The target is the C2 domain of mouse RasGAP-activating-like protein 1.

Target sequence: VQGEVCLDVKLLEDARGRCLRCHVRQARDLAPRDISGTSDPFARVFWGNHSLETSTIKKTRFPHWDEVLELREAPGTTSPLRVELWDWDMVGKNDFLGMVEFTPQTLQQKPPNGWF

Starting nanobody sequence, numbered sequentially along the chain: QLQLVESGGGLVQPGGSLRLSCEASGSDLGGYLMAWYRQAPGKQRELVAWINRRGNTNYADSVKGRFTISRDNAKNTVYLQMNSLRPEDTAIYYCAAMGYRGGGGYAHWGKGTPVTVSS

Predicted starting complex, target first:
Amino acid sequence: VQGEVCLDVKLLEDARGRCLRCHVRQARDLAPRDISGTSDPFARVFWGNHSLETSTIKKTRFPHWDEVLELREAPGTTSPLRVELWDWDMVGKNDFLGMVEFTPQTLQQKPPNGWF
Amino acid sequence: QLQLVESGGGLVQPGGSLRLSCEASGSDLGGYLMAWYRQAPGKQRELVAWINRRGNTNYADSVKGRFTISRDNAKNTVYLQMNSLRPEDTAIYYCAAMGYRGGGGYAHWGKGTPVTVSS
Repeated sequence: VQGEVCLDVKLLEDARGRCLRCHVRQARDLAPRDISGTSDPFARVFWGNHSLETSTIKKTRFPHWDEVLELREAPGTTSPLRVELWDWDMVGKNDFLGMVEFTPQTLQQKPPNGWF
Repeated sequence: QLQLVESGGGLVQPGGSLRLSCEASGSDLGGYLMAWYRQAPGKQRELVAWINRRGNTNYADSVKGRFTISRDNAKNTVYLQMNSLRPEDTAIYYCAAMGYRGGGGYAHWGKGTPVTVSS
């Protein structure tokens, strides 16, 4: 087990079309960086041609973001949801910790709610 | 420019094993999270497994305990060892190198290698 993320995802439809609301609650047991033994994690959420990021929480392997990210779907497409976890690095390139991905069928039938 | 070439697919009986390889050229894989995806006919592409540069791995529930992803940075190659294969594992398997670029994440994709599990 190399880390998990806690998500609550809903597909919503309003007068302007479909949107995906991704509540990025927290993560646990994230891989530490080699030098510090900690991480500076943030999450990126991709749906359609759009992406949004949470804030970065410094020096933790157990971030509690509690952030809601809302993405609109491009017209005429159905897309998977991808949630990426990254370790922020001031002087170098951010380090890709891991990801989860959900198919369009899963989003429609059983939107993610819980740990992944 | 990074290019990925998958190999090792084929026809195998249920319960059999295959080892897929993904060899990269044009760039070093060391900065990427490497992933295997698969797409069965008439279905959406799905994530099978990934391995990051630190060696952490993750697997779809449907393949846990049967598949193992690994990387050999000296050979610039990623592998997927597939054991106890089932007919539902039949798909085209794609290798992906996933990175970060300003303005969003991105992936480089291979052309795919077909795997058929049938009696």

All structures and binding effects here are computed, and would need experiments to confirm them.

The starting nanobody is our template until a variant beats it, and we begin with R54D/T57S/G105W. In CDR2, R54 forms salt bridges with target D87 and D95, lies against target R33 and hydrogen-bonds to the backbone of target A31 and P32. Binder T57 grazes target Q2, while G105 in CDR3 grazes target R44 and F46. Given these mutations, the variant is expected to fall short of the template. No reliable pose emerges, but an aspartate facing two target aspartates probably meets repulsion.

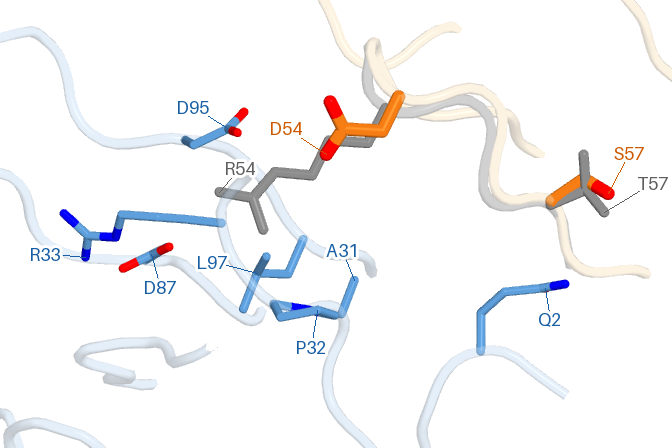
R54D and T57S laid onto the template's pose near target Q2, D87 and D95, with old side chains gray, new ones orange and target residues blue. Only one of the repeated predictions is pictured each time, with dashes for its possible hydrogen bonds; the text follows the consensus of the predictions, so the two can differ.

R54K/T57N/G105L changes the same salt-bridging arginine and the same two peripheral residues. If tested, it should come out behind the template. Its placement is uncertain. Lysine keeps the charge but may not reproduce arginine's spread of hydrogen bonds, although either accompanying mutation could also be responsible.

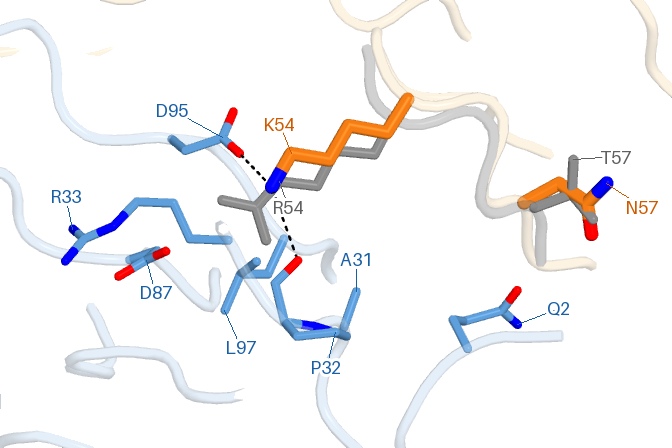
R54K and T57N near target Q2, A31, P32, D87 and D95.

L33T/R54Y/Y100L replaces that arginine along with CDR1's L33, which rests on target F96 and G98, and CDR3's Y100, which rests on target R44 and W86. Judged against the template, the combination confers diminished predicted binding. The model finds no dependable pose, and lost charge cannot be separated from altered packing as the cause.

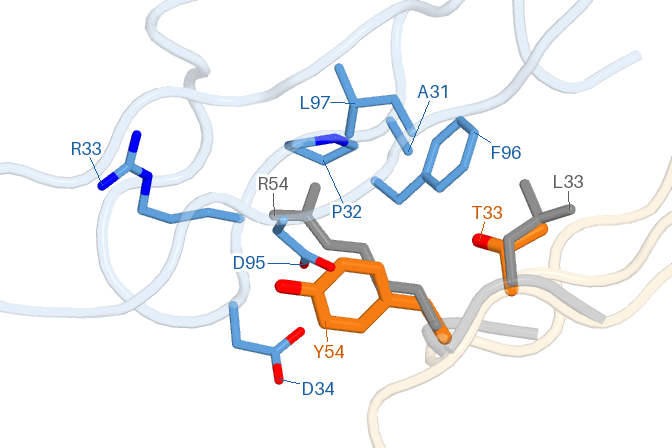
R54Y and L33T laid onto the template's pose near target R33, D95 and F96.

In A35F/N52S/G99I, the binder's A35 and G99 start out just brushing target M99 and W86, respectively, while N52 in CDR2 hydrogen-bonds to the backbone of target L97. In this model, the mutations appear to leave the nanobody worse at binding. The new contacts are unresolved; serine may be too short for the bond, or the larger side chains may crowd the interface.

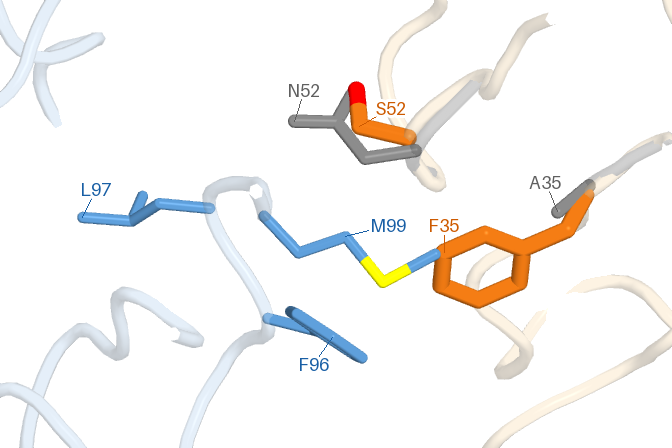
N52S and A35F laid onto the template's pose near target F96, L97 and M99.

Next comes N56R/T57V/G104Y. Binder N56 sits against target Q2, which binder T57 only skims, and G104 in CDR3 lightly touches target R44 and F46. With these changes, the variant is expected to bind less well than the template. All three add bulk or hydrophobicity, but without a trustworthy pose the contacts offer no explanation.

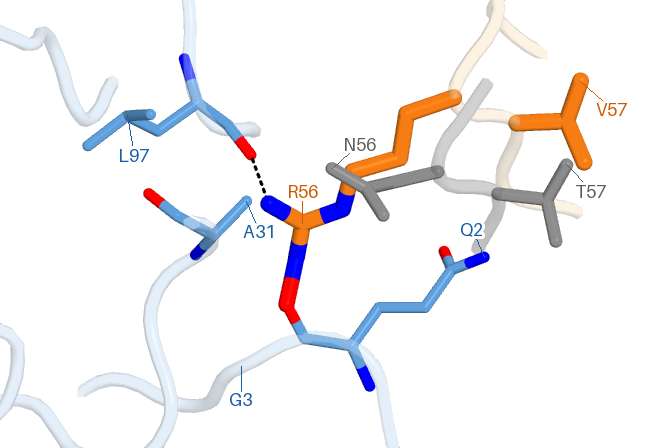
N56R and T57V near target Q2, G3, A31 and L97.

L33A/N52A/N56G trims three binder side chains: the leucine on target F96 and G98, the asparagine bonded to target L97, and the asparagine beside target Q2. Put to the test, it would be expected to trail the template. It has no well-defined pose, possibly because too much contact is removed at once.

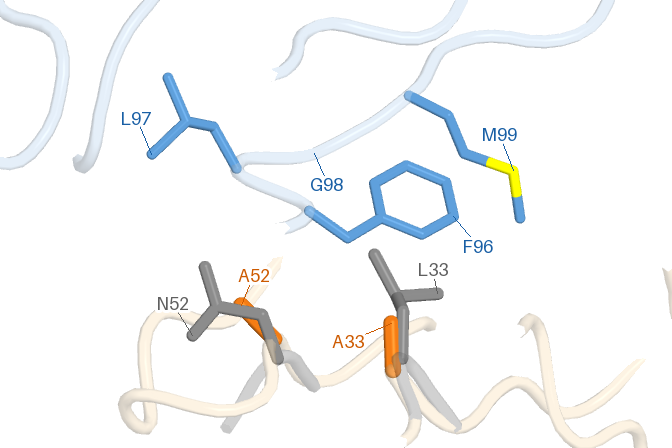
L33A and N52A laid onto the template's pose near target F96, L97 and G98.

R54Q/Y100F/G105E alters the arginine paired with target D87 and D95, the tyrosine against target R44 and W86, and the glycine near target F46. Relative to the template, it confers weaker computed binding. The geometry is unsettled. Neutral glutamine cannot form salt bridges, which is a plausible cost, though the missing hydroxyl and added acid may matter too.

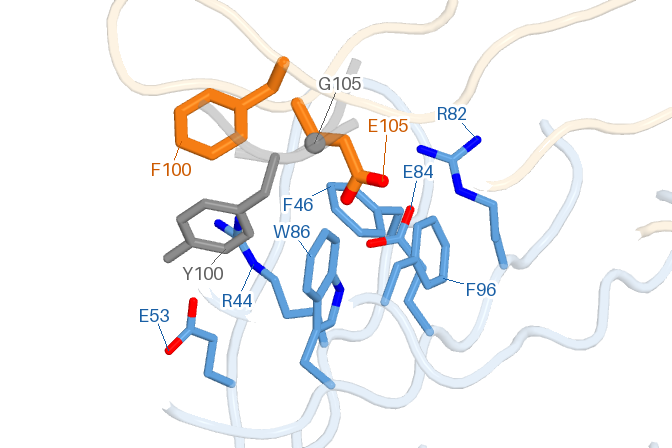
Y100F and G105E laid onto the template's pose near target R44, F46, E84 and W86.

Consider R53N/G103N/G104Y. In CDR2, R53 leans on target D95. The two CDR3 glycines graze target R44, with G103 also near target S51 and G104 near target F46. In this model, the variant appears to be a poorer binder than the template. No clear pose results; removing a positive charge beside an aspartate could hurt, as could restricting a flexible loop.

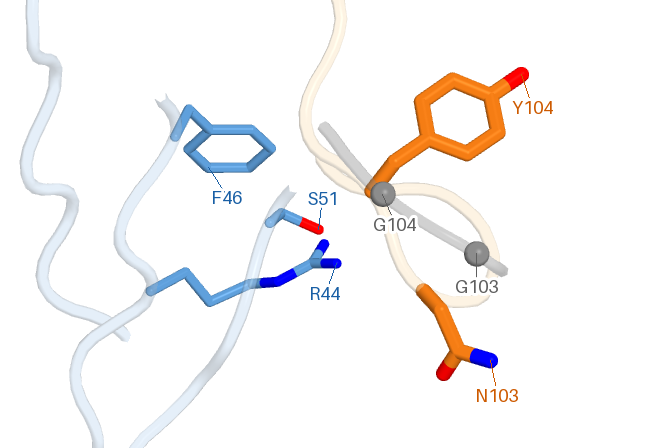
G103N and G104Y near target R44, F46 and S51.

G105Y alone puts an aromatic ring where the binder's glycine scarcely reaches target R44 and F46. Given this mutation, the variant is expected to fall short of the template. The model cannot place it securely, so we can only suggest that the loop, as it sits in this template, does not accommodate the ring.

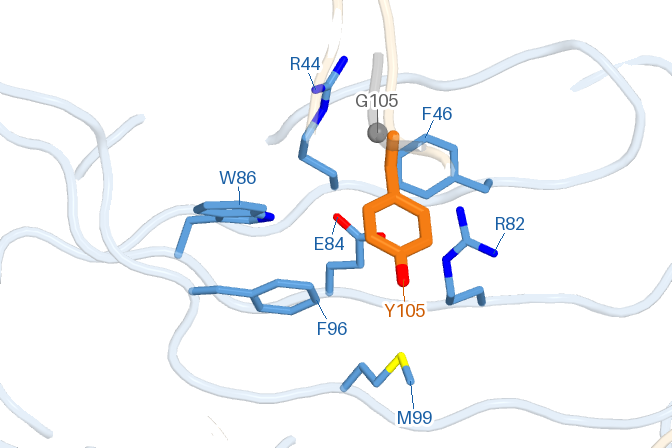
G105Y laid onto the template's pose near target R44, F46, E84 and W86.

R54V isolates the binder arginine that engages target D87, D95 and the nearby loop backbone. If tested, it should finish behind the template. There is no reliable pose, but valine has neither the charge nor the reach for those bonds. Every variant replacing R54 loses, which suggests that this arginine is an anchor.

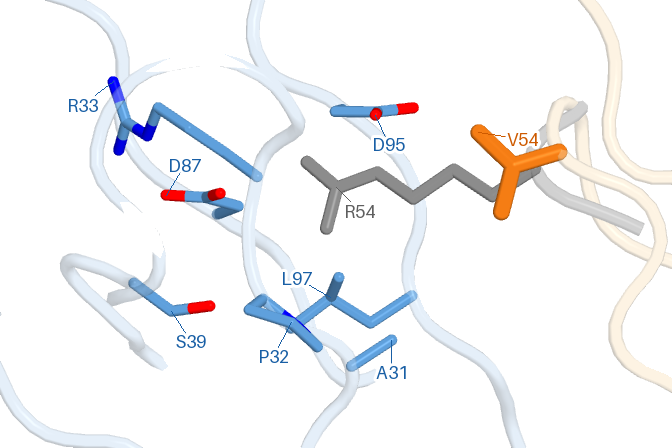
R54V laid onto the template's pose near target A31, P32, D87 and D95.

G103N changes only the CDR3 glycine that skims target R44 and S51. Judged against the template, it reduces predicted binding. The pose is uncertain and such faint contacts do not explain the loss. Perhaps the loop needs a backbone shape that glycine adopts more easily.

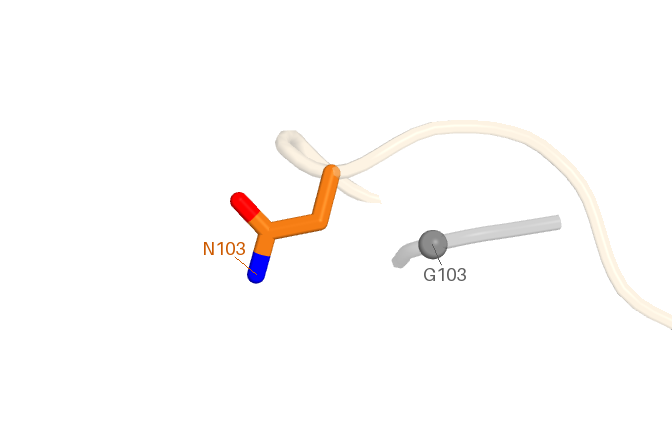
G103N, with no target residue close enough to be drawn.

L33A by itself shortens the CDR1 leucine lying on target F96 and G98. In this model, it appears to leave the nanobody better at binding, and the variant becomes the template. Alanine still touches target F96, while binder W50 gains packing against target F96 and L97, and binder N52 against target D95. Framework Y37 and Q44 lose their respective contacts with target E101 and P104. The smaller residue probably lets CDR2 settle closer. Notice that this mutation was earlier part of a losing triple.

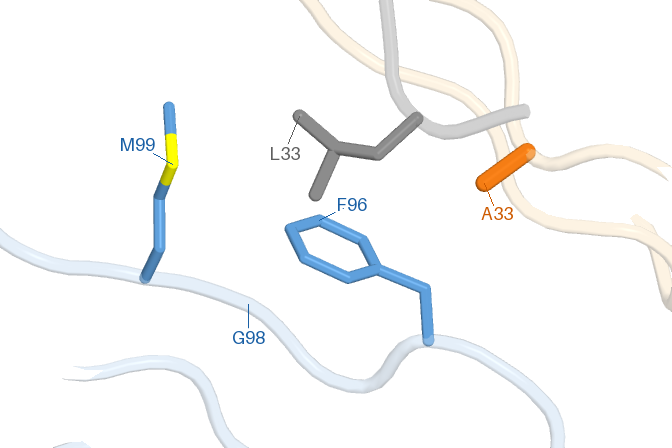
L33A near target F96, G98 and M99.

On this template we try N52S. Binder N52 now lies against target D95 and F96 and hydrogen-bonds to the latter's backbone. Given serine here, the variant is expected to fall far short of the template. No dependable pose remains, and the likely reason is that serine cannot span the distance that the asparagine amide covers.

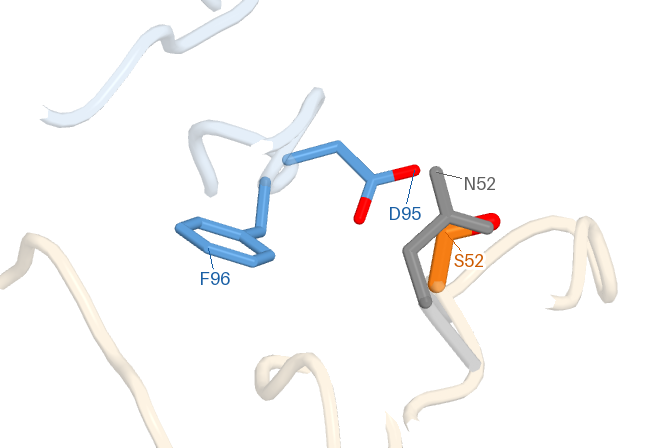
N52S near target D95 and F96.

G31D places an acid at a CDR1 position with no consistent target contact. If tested, it should come out ahead of the template. The aspartate forms a salt bridge with target K93, apparently extending the interface with a complementary charge. We carry G31D forward alongside L33A.

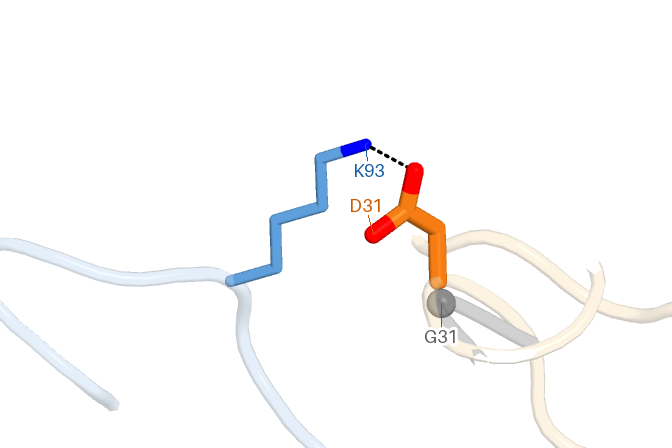
G31D near target K93.

Now we return to G105Y, in a template where the glycine's backbone hydrogen-bonds to target E84. Judged against that template, it confers greatly improved predicted binding and is kept. The tyrosine nestles against target R44, F46, E84 and W86 and hydrogen-bonds to E84. Binder Y100 trades its packing and backbone bond with target R44 for a different hydrogen bond to it, and framework L47 gains contact with target M99. A ring with a polar tip seems well suited to this aromatic and charged sheet surface. Since the same mutation lost on the starting nanobody, L33A, G31D or both presumably position the loop to use it.

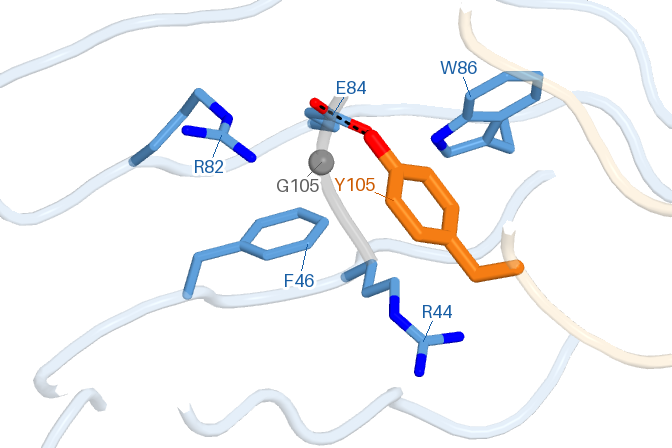
G105Y near target R44, F46, E84 and W86, with the previous binder laid onto the new pose.

A33I/N52F/M98Y enlarges three binder residues: A33 on target F96, N52 on target D95 and F96, and CDR3's M98 on target W86. In this model, the set appears to leave the nanobody far worse at binding. Its pose is unresolved. Crowding is plausible, and phenylalanine lacks asparagine's hydrogen-bonding group, but no single mutation can be blamed.

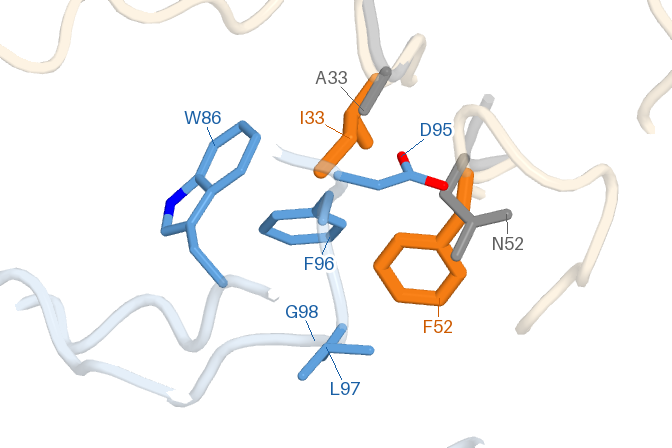
N52F and A33I laid onto the template's pose near target D95, F96, L97 and G98.

N56L/G102S/A107E acts at the margins: binder N56 just brushes target A31, and G102 and A107 in CDR3 make no lasting contact. Given these mutations, the variant is expected to surpass the template, and all three are retained. Binder E107 forms a salt bridge with target R82, despite lying near the like-charged target E84, and binder N52 gains a hydrogen bond to target D95. The new leucine and serine remain largely disengaged. The salt bridge may contribute, but no variant isolates it.

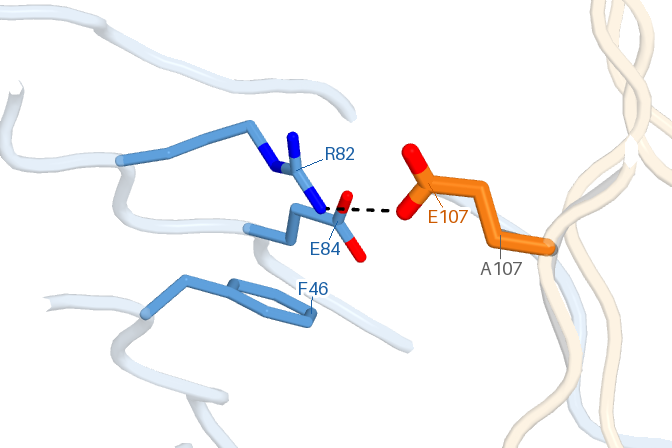
A107E near target F46, R82 and E84.

Y105N replaces the binder ring that contacts target R44, F46, E84 and W86. If tested, it should come out far behind the template. Asparagine keeps only the contact with target F46. Binder M98 also loses target W86, and binder Y100 exchanges its hydrogen bond to target R44 for packing. New contacts from binder L56 to target A31 and from the backbone of binder R101 to target R44 do not appear to compensate. A small polar group probably cannot cover this patch.

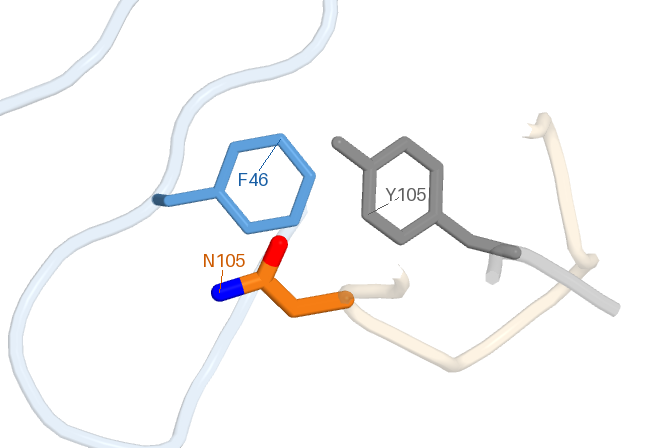
Y105N near target F46, with the previous binder laid onto the new pose.

The best design overall carries G31D/L33A/N56L/G102S/G105Y/A107E. It is predicted to bind far better than the starting nanobody, and its interface is modelled with confidence.

Final sequence: QLQLVESGGGLVQPGGSLRLSCEASGSDLGDYAMAWYRQAPGKQRELVAWINRRGLTNYADSVKGRFTISRDNAKNTVYLQMNSLRPEDTAIYYCAAMGYRSGGYYEHWGKGTPVTVSS

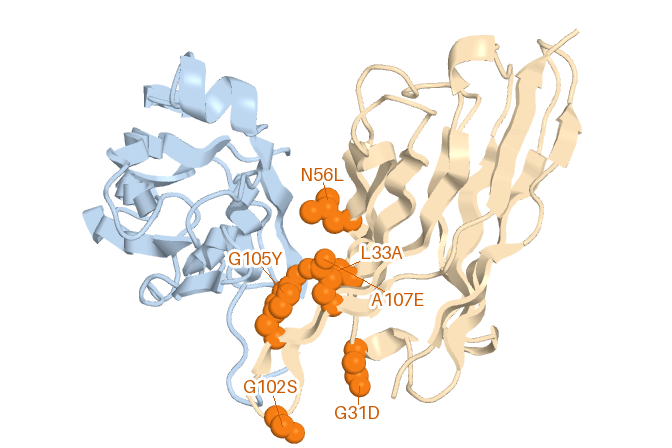
The whole final complex, with the target pale blue, the binder pale orange and side chains that differ from the start as orange spheres.

What does this target want from a binder? The predictions favor a polar CDR2 anchor: arginine at 54 to pair with target D87 and D95, and asparagine at 52 to hydrogen-bond with target D95 and the F96 backbone. Binder R53 adds contacts with target K93 and D95, while binder W50 covers target F96, L97 and G98, apparently helped by a small alanine at binder position 33.

In CDR3, the predictions favor tyrosines at 100 and 105, which combine packing around target W86 with hydrogen bonds to target R44, E53 and E84, supported by binder M98 against the same tryptophan. The benefit of Y105 is seen only with binder A33 and D31 already present. At the rim, an aspartate at binder 31 complements target K93, and a glutamate at 107 may do likewise for target R82.

The predictions argue against replacing binder R54, shortening N52, exchanging G103 or an established Y105 for asparagine, and enlarging positions 33, 52 and 98 together.